Client: The target is an HPr domain-containing protein from Planctomycetota.

Target sequence: MHETHSREVVVENEQGLHARPADLVAREAQRWESRIEFVGKAQRVDGKSILDLLTLAAEAGTHLVVEATGPDASEALDAIGSLFEHKFDLNEENTRIHTNKSKQEKQISSDSAGINTATCEGDAERNTNS

Starting binder: LKPWIREFVRLVGEVAKEKNPKKIERKLRRSKNLLEGQQLGDDEFFFVADAFYELAKATNKYIRQGEKEIEELMRDLRRLYEQARRDIKRMQQ

A model of the two together, with the target as the first chain:
């Protein structure tokens, strides 16, 4: 029923696909119905699992293939690809995301009424990572 | 920062510099013992997750070369990480 779509991405941030970018990728992948997999040299991991992504140990310059199978596969690949193209917004601005965005993403969107809970994307309040 | 996390991060740094698979195994076992039975809140989880990334970076080449004990220890560490996070989520629900 659904063909597998694929897209090559490159890890361009200097620190590699470490915990913060891996969390961003996993949360983005979880927003889509499609099955998302990252294919490295010798392993294939679940793109919706932060620990699976960390297991790739993908350093700066690593090429990965992202595969998506499902009704929203093309859109999912576009969204995930955008994260890699913008280096996960991990420059000085990304330091501000930890406090606000990660709390929002871990709660269901409909429950975004508390402190540090707003819409799960875009307008993330400035955060300072301690 | 909890003392066990500080020691865990220190051990990860030692693994990253280590070239002897047997010494890596011993350090991974110590890391496993530090993590066993622990609970990780979200902030602690992310901090320790970066240490897990560094461990994966340091050990994946040995695993590809067939070091089965290192592979098993890394699998155990992943399992303990998942357990530590699951326990805190259950308390929050």
């Amino acid at each position: 029923m659904h063909e597998t779509h694929s897209r090559e991405v490159v890890v361009e941030n200097e620190q590699g696909l470490h915990a913060r970018p891996a969390d961003l990728v996993a949360r983005e992948a979880q927003r889509w119905e499609s099955r998302i997999e990252f294919v490295g040299k010798a392993q294939r991991v679940d793109g919706k699992s932060i620990l699976d992504l960390l297991t790739l140990a993908a350093e700066a310059g690593t090429h990965l293939v992202v595969e998506a199978t499902g009704p929203d596969a093309s859109e999912a690949l576009d969204a995930i690809g955008s994260l890699f193209e913008h280096k996960f917004d991990l420059n000085e601005e990304n330091t501000r995301i930890h406090t606000n965005k990660s709390k929002q993403e871990k709660q269901i969107s409909s429950d975004s009424a508390g402190i540090n809970t707003a819409t799960c994307e875009g307008d993330a309040e400035r955060n300072t990572n301690s | 920062l909890k003392p066990w996390i500080r020691e865990f991060v220190r051990l990860v740094g030692e693994v990253a510099k280590e070239k002897n698979p047997k010494k890596i195994e011993r350090k991974l076992r110590r890391s496993k013992n530090l993590l066993e039975g622990q609970q990780l809140g979200d902030d602690e989880f992310f901090f320790v997750a970066d240490a897990f990334y560094e461990l994966a970076k340091a050990t994946n080449k040995y695993i590809r070369q067939g070091e089965k004990e290192i592979e098993e220890l890394m699998r155990d560490l992943r399992r303990l990480y998942e357990q530590a996070r699951r326990d805190i989520k259950r308390m929050q629900q």

Consultant: All structures and outcomes here are computed predictions, not laboratory measurements.

Client: The first design combines p.Asp50Leu and p.Tyr53His. Binder Asp50 hydrogen-bonds to target His18 and the Ala19 backbone. Binder Tyr53 hydrogen-bonds to the target backbone at Gln15 and Ala58, and lies against Gly16, Leu17, His18, Leu54 and Ala57. Does binding survive intact?

Consultant: No, it is predicted to weaken sharply, with no reliable bound arrangement. Leucine's side chain cannot hydrogen-bond and histidine has less reach than tyrosine, so either swap could be responsible.

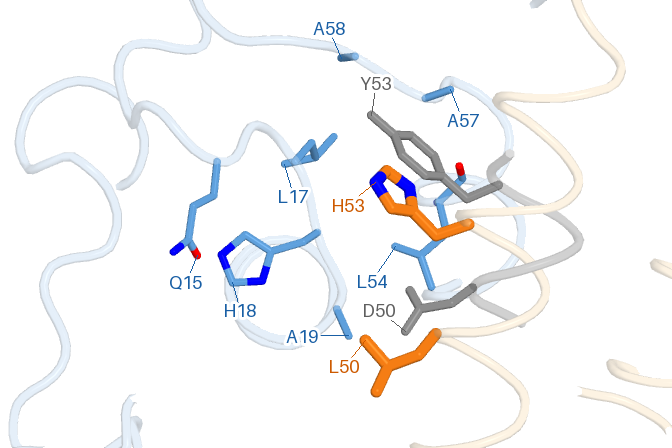
Swaps p.Asp50Leu and p.Tyr53His, old side chains gray and new orange, with target residues including Gln15, His18 and Ala19 in blue. Here and below, any dashes link polar atoms that lie close in one sampled model; the description keeps to bonds found in a majority of the models.

Client: Binder Phe52 rests on target Leu54. Is p.Phe52Asp predicted to improve on the baseline?

Consultant: No, it is a step backward. Aspartate only grazes target Leu51 and Leu54, and its charge probably suits these oily side chains poorly. Binder Arg85 also comes near the like-charged target Arg27.

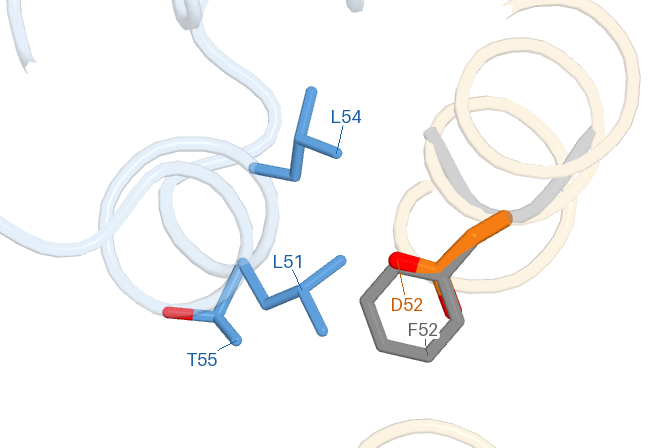
Swap p.Phe52Asp beside target Leu51, Leu54 and Thr55.

Client: Binder Asp50 bonds to target His18 and Ala19, while binder Lys57 leans on target Ala57 and Glu59. If we introduce p.Asp50Ser and p.Lys57Tyr, should we expect improvement?

Consultant: No, expect a steep decline, without a dependable pose. Serine may be too short to keep aspartate's bonds, but this design cannot separate the swaps.

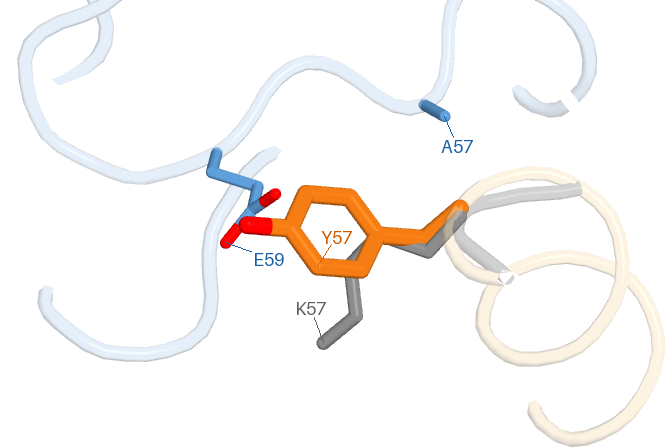
Swap p.Lys57Tyr, overlaid on the baseline pose, with target Ala57 and Glu59.

Client: Binder Tyr53 bridges the target loops carrying Gln15 and Ala58. Does binding survive p.Tyr53Pro?

Consultant: No, predicted binding is far weaker, and no convincing complex forms. Proline lacks the aromatic ring and hydroxyl, and probably distorts the binder's third helix too.

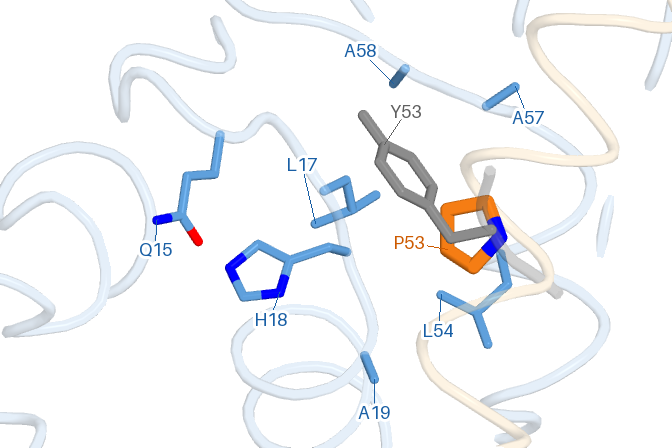
Swap p.Tyr53Pro with target residues including Gln15, His18 and Ala58.

Client: Binder Arg78, in the fourth helix, touches target Leu51 and forms a salt bridge with target Asp52. Is p.Arg78Val a predicted improvement?

Consultant: No, it is roughly equal, so the start remains the baseline. Valine only brushes target Leu51, Asp52 and Thr55, and binder Tyr53 leaves target Gly16. New contacts may offset the lost bridge: binder Phe52 meets target Thr55, and binder Glu82 hydrogen-bonds to target Ser49.

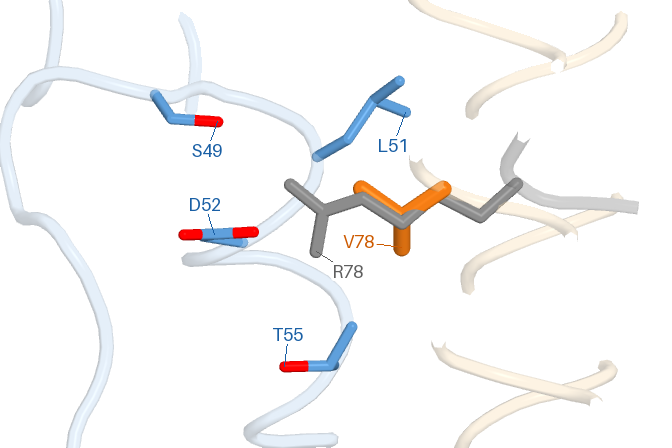
Swap p.Arg78Val near target Ser49, Leu51, Asp52 and Thr55.

Client: Binder Phe52 and Tyr53 both contact target Leu54, and the tyrosine also holds the loops. With p.Phe52Tyr and p.Tyr53Ala, should we expect a better binder?

Consultant: No, expect a much poorer one, with no trustworthy placement. Losing the ring between the loops is a plausible cause, though neither swap is isolated.

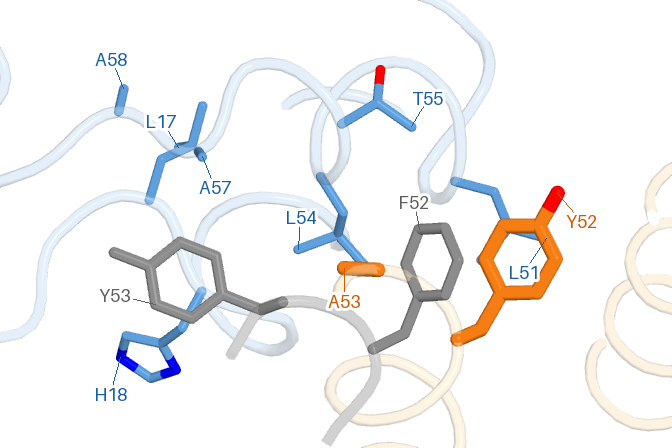
Swaps p.Phe52Tyr and p.Tyr53Ala with target residues including His18, Leu54 and Thr55.

Client: Does binding survive p.Arg78Lys, replacing the arginine against target Leu51 and Asp52?

Consultant: Yes, and it is predicted to improve, so this becomes the baseline. Lysine keeps both contacts and the salt bridge, while binder Tyr53 loses touch with target Gly16. The contacts do not explain the gain.

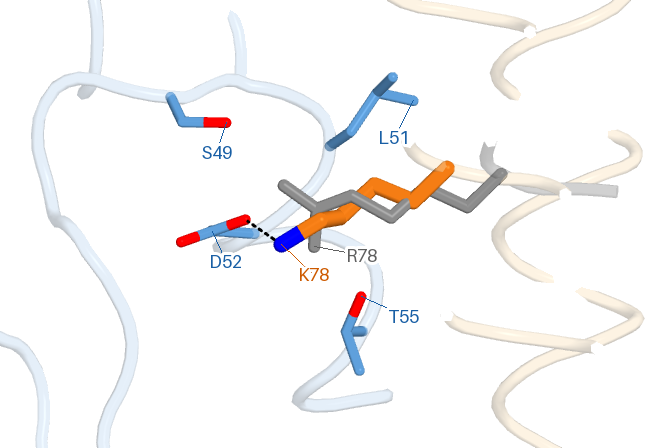
Swap p.Arg78Lys near target Ser49, Leu51, Asp52 and Thr55.

Client: Binder Asp50 and Tyr53 both engage target His18 and nearby backbone. Is p.Asp50Ala with p.Tyr53Arg predicted to beat the new baseline?

Consultant: No, it is a long step backward, leaving the pose uncertain. Alanine cannot supply aspartate's hydrogen bonds, and flexible arginine may replace a flat ring poorly. Either could matter.

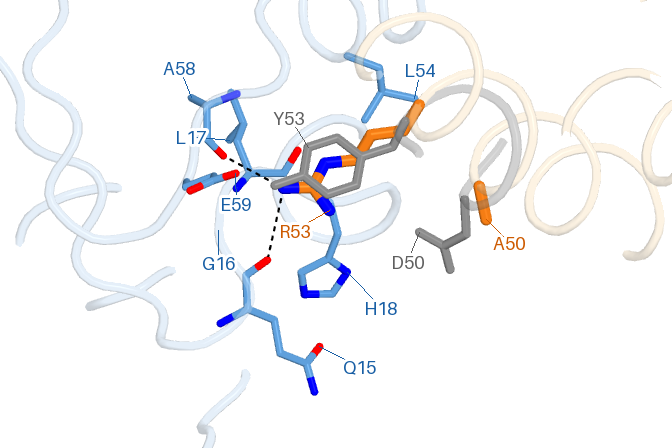
Swaps p.Asp50Ala and p.Tyr53Arg with target residues including Gln15, His18 and Glu59.

Client: Binder Phe52 now covers target Leu51 and Leu54. If we introduce p.Phe52Thr, should we expect improvement?

Consultant: No, expect a large decline. Threonine scarcely reaches either leucine. Binder Asp50 loses its bond to target His18, binder Tyr53 its bond to target Ala58, and binder Glu82 its contact with target Leu51. The large ring seems to steady the surrounding interface.

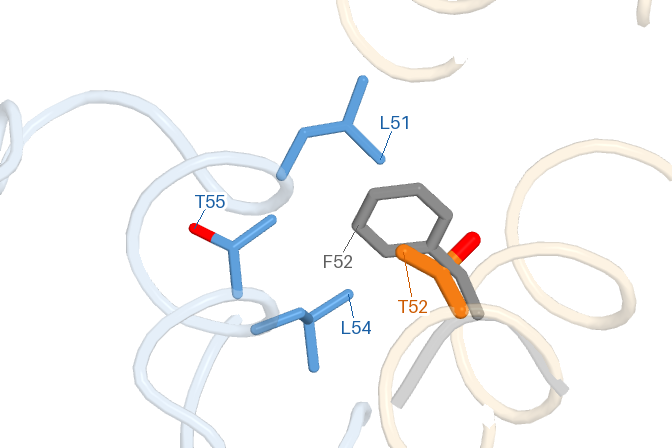
Swap p.Phe52Thr beside target Leu51, Leu54 and Thr55.

Client: Binder Lys78 touches target Leu51 and pairs with target Asp52. Does binding survive p.Lys78Gln intact?

Consultant: No, it is predicted to weaken. Glutamine keeps the leucine contact but trades the salt bridge for a hydrogen bond, and binder Phe52 slips off target Leu51. Lost charge may contribute, but cannot be everything, since uncharged valine roughly matches arginine here.

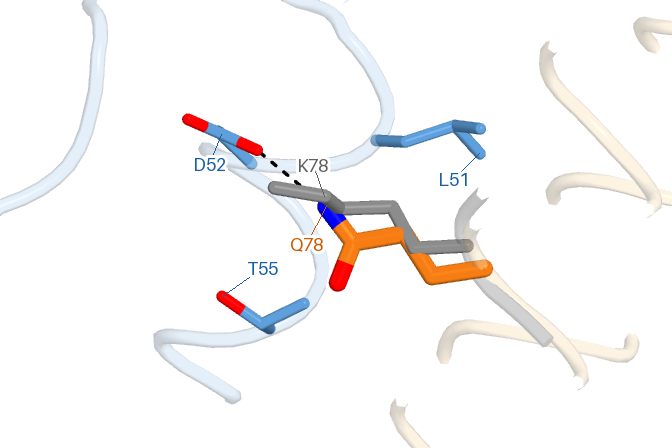
Swap p.Lys78Gln near target Leu51, Asp52 and Thr55.

Client: Binder Phe46 sits against Ala19 and Asp23 on a target helix. Is p.Phe46Asp a predicted improvement?

Consultant: No, it is a step backward. Aspartate hardly meets target Ala19, and binder Tyr53 loses its bond to target Ala58. Lost packing is a likely cause, perhaps with repulsion from target Asp23.

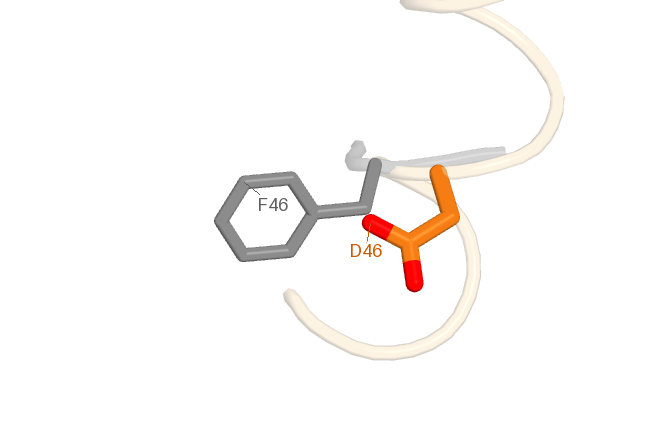
Swap p.Phe46Asp, with the old binder overlaid on the new pose and no target residue close enough to draw.

Client: Binder Ala49 only skims target Ala19 and Leu54. Should we expect p.Ala49Val to help?

Consultant: No, expect a decline, although valine settles against target Ala19 and Ile50. Those contacts do not account for the loss, but valine branches close to the backbone, which may suit this helix poorly.

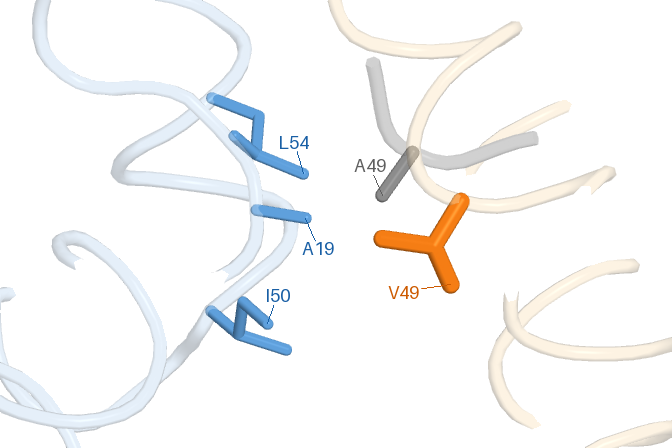
Swap p.Ala49Val beside target Ala19, Ile50 and Leu54.

Client: Does binding survive p.Asp50Ser alone, replacing the aspartate bonded to target His18 and the Ala19 backbone?

Consultant: No, modelled binding weakens. Serine makes neither bond and just brushes target Ala19, probably for lack of reach. The earlier pairing with p.Lys57Tyr falls further, suggesting that swap adds harm, though the baselines differ.

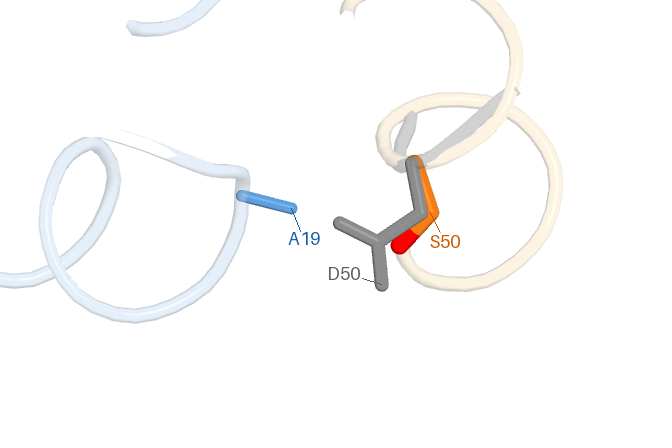
Swap p.Asp50Ser near target Ala19, with the old binder overlaid on the new pose.

Client: Binder Tyr53 bonds to the target backbone at Gln15 and Ala58. Is p.Tyr53Trp predicted to improve on the baseline?

Consultant: No, it is a step backward. Tryptophan spreads over target Gly16, Leu17, His18, Leu54, Ala57, Ala58 and Glu59 but makes neither hydrogen bond. Broader packing apparently cannot replace tyrosine's hydroxyl.

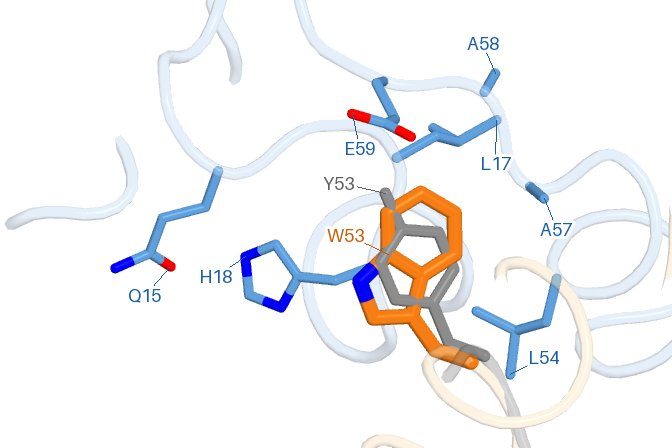
Swap p.Tyr53Trp with target residues including Gln15, His18 and Ala58.

Client: Binder Asp42 has no lasting target contact, and binder Arg85 lies near target Arg27. If we introduce p.Asp42Glu and p.Arg85Leu, should we expect improvement?

Consultant: Yes, improvement is expected, and both swaps join the baseline. Binder Glu42 still makes no lasting contact, while binder Leu85 grazes target Ile50. Relief of repulsion between the arginines is plausible, but neither swap can be credited alone.

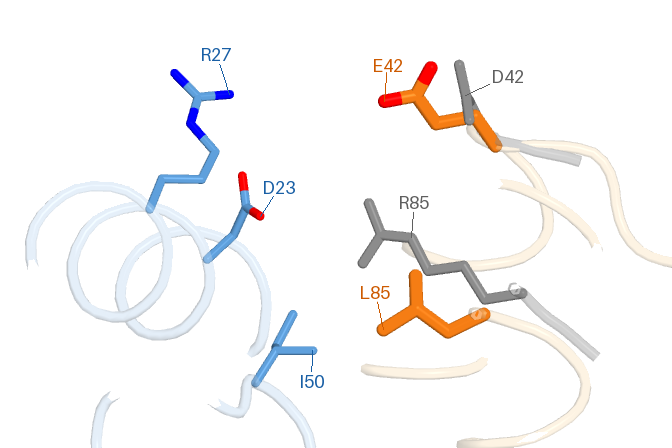
Swaps p.Asp42Glu and p.Arg85Leu with target Asp23, Arg27 and Ile50.

Client: Binder Ala56 rests on target Thr55, whose backbone hydrogen-bonds to binder Asn60. Does binding survive p.Ala56Asn with p.Asn60Ala?

Consultant: No, it is predicted to weaken greatly. Binder Asn56 still touches the threonine, but the backbone bond disappears and the pose shifts. Binder Lys78 gives up target Leu51 and Asp52 to binder Lys32, with binder Leu35 also meeting that leucine. Crowding, the missing bond or both may displace the binder.

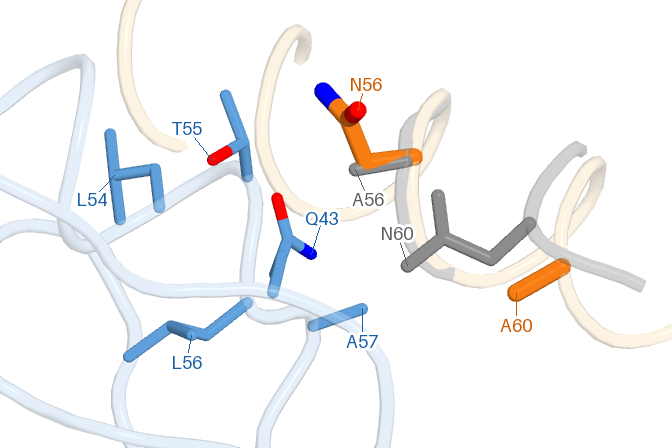
Swaps p.Ala56Asn and p.Asn60Ala with target residues including Gln43, Thr55 and Leu56.

Client: Binder Ala49 makes only glancing contact with target Ala19 and Leu54. Is p.Ala49Phe predicted to beat the baseline?

Consultant: Yes, it is an improvement and is carried forward. The ring lies across target Ile50, Leu51 and Leu54, probably filling hydrophobic space that valine cannot reach. Target Asp52 loses its packing against binder Lys78 but keeps the salt bridge, and is no longer near the like-charged binder Glu82.

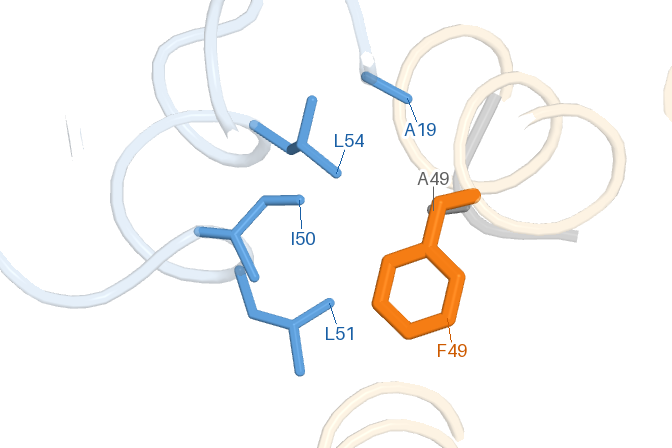
Swap p.Ala49Phe beside target Ala19, Ile50, Leu51 and Leu54.

Client: Binder Phe49 and Phe52 share target Leu51 and Leu54, and the former also reaches target Ile50. With p.Phe49Ala and p.Phe52Tyr, should we expect improvement?

Consultant: No, expect a decline. Binder Tyr52 keeps both leucines and hydrogen-bonds to target Thr55, but alanine only skims the surface, and binder Glu82 again approaches target Asp52. Undoing the favorable ring at binder position 49 probably outweighs anything tyrosine offers.

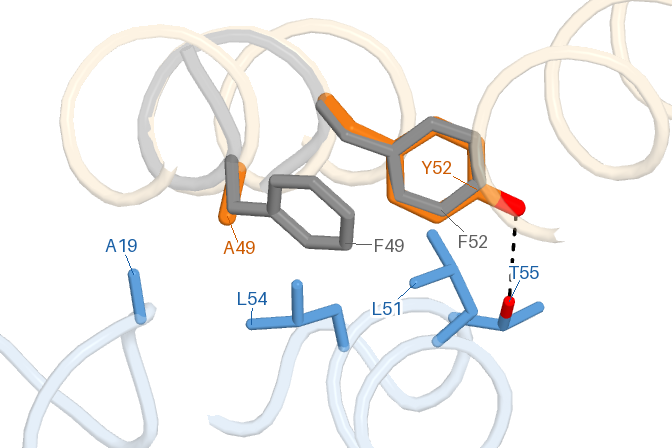
Swaps p.Phe49Ala and p.Phe52Tyr near target Ala19, Leu51, Leu54 and Thr55, with the old binder overlaid on the new pose.

Client: Which design is best overall?

Consultant: The one carrying p.Asp42Glu, p.Ala49Phe, p.Arg78Lys and p.Arg85Leu. It is predicted to be far better than the start, with a confidently modelled interface.

Final binder: LKPWIREFVRLVGEVAKEKNPKKIERKLRRSKNLLEGQQLGEDEFFFVFDAFYELAKATNKYIRQGEKEIEELMRDLKRLYEQALRDIKRMQQ

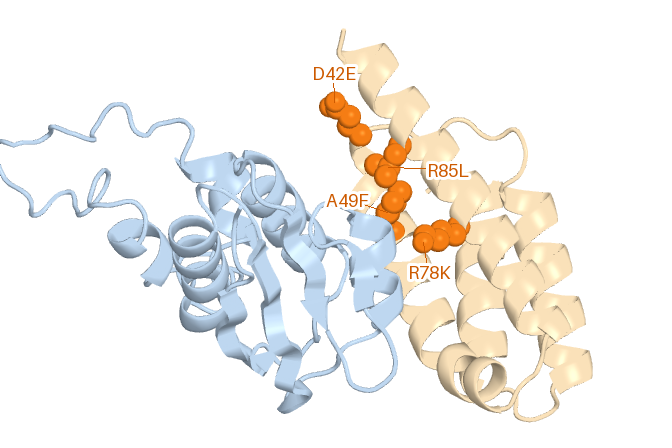
The final complex, target pale blue and binder pale orange, with side chains that differ from the start as orange spheres.

Client: What does this target want from a binder?

Consultant: The predictions favor a third helix that combines aromatic packing with well-placed hydrogen bonds. Binder Phe49 and Phe52 cover the target's hydrophobic patch of Ile50, Leu51 and Leu54, while binder Phe46 lies against target Ala19 and Asp23. Binder position 50 favors aspartate, bonding to target His18 and Ala19, and position 53 favors tyrosine, whose hydroxyl links the target's loops. Binder Ala56 and Asn60 are best kept as a pair at target Thr55.

On the fourth helix, binder Lys78 is the preferred partner for target Asp52. Neutral binder Leu85 is favored too, though only shown together with binder Glu42.

The predictions argue against small polar or acidic replacements for the contacting rings, proline in the binding helix, valine at binder position 49, and extra bulk that costs hydrogen bonds to the target's backbone.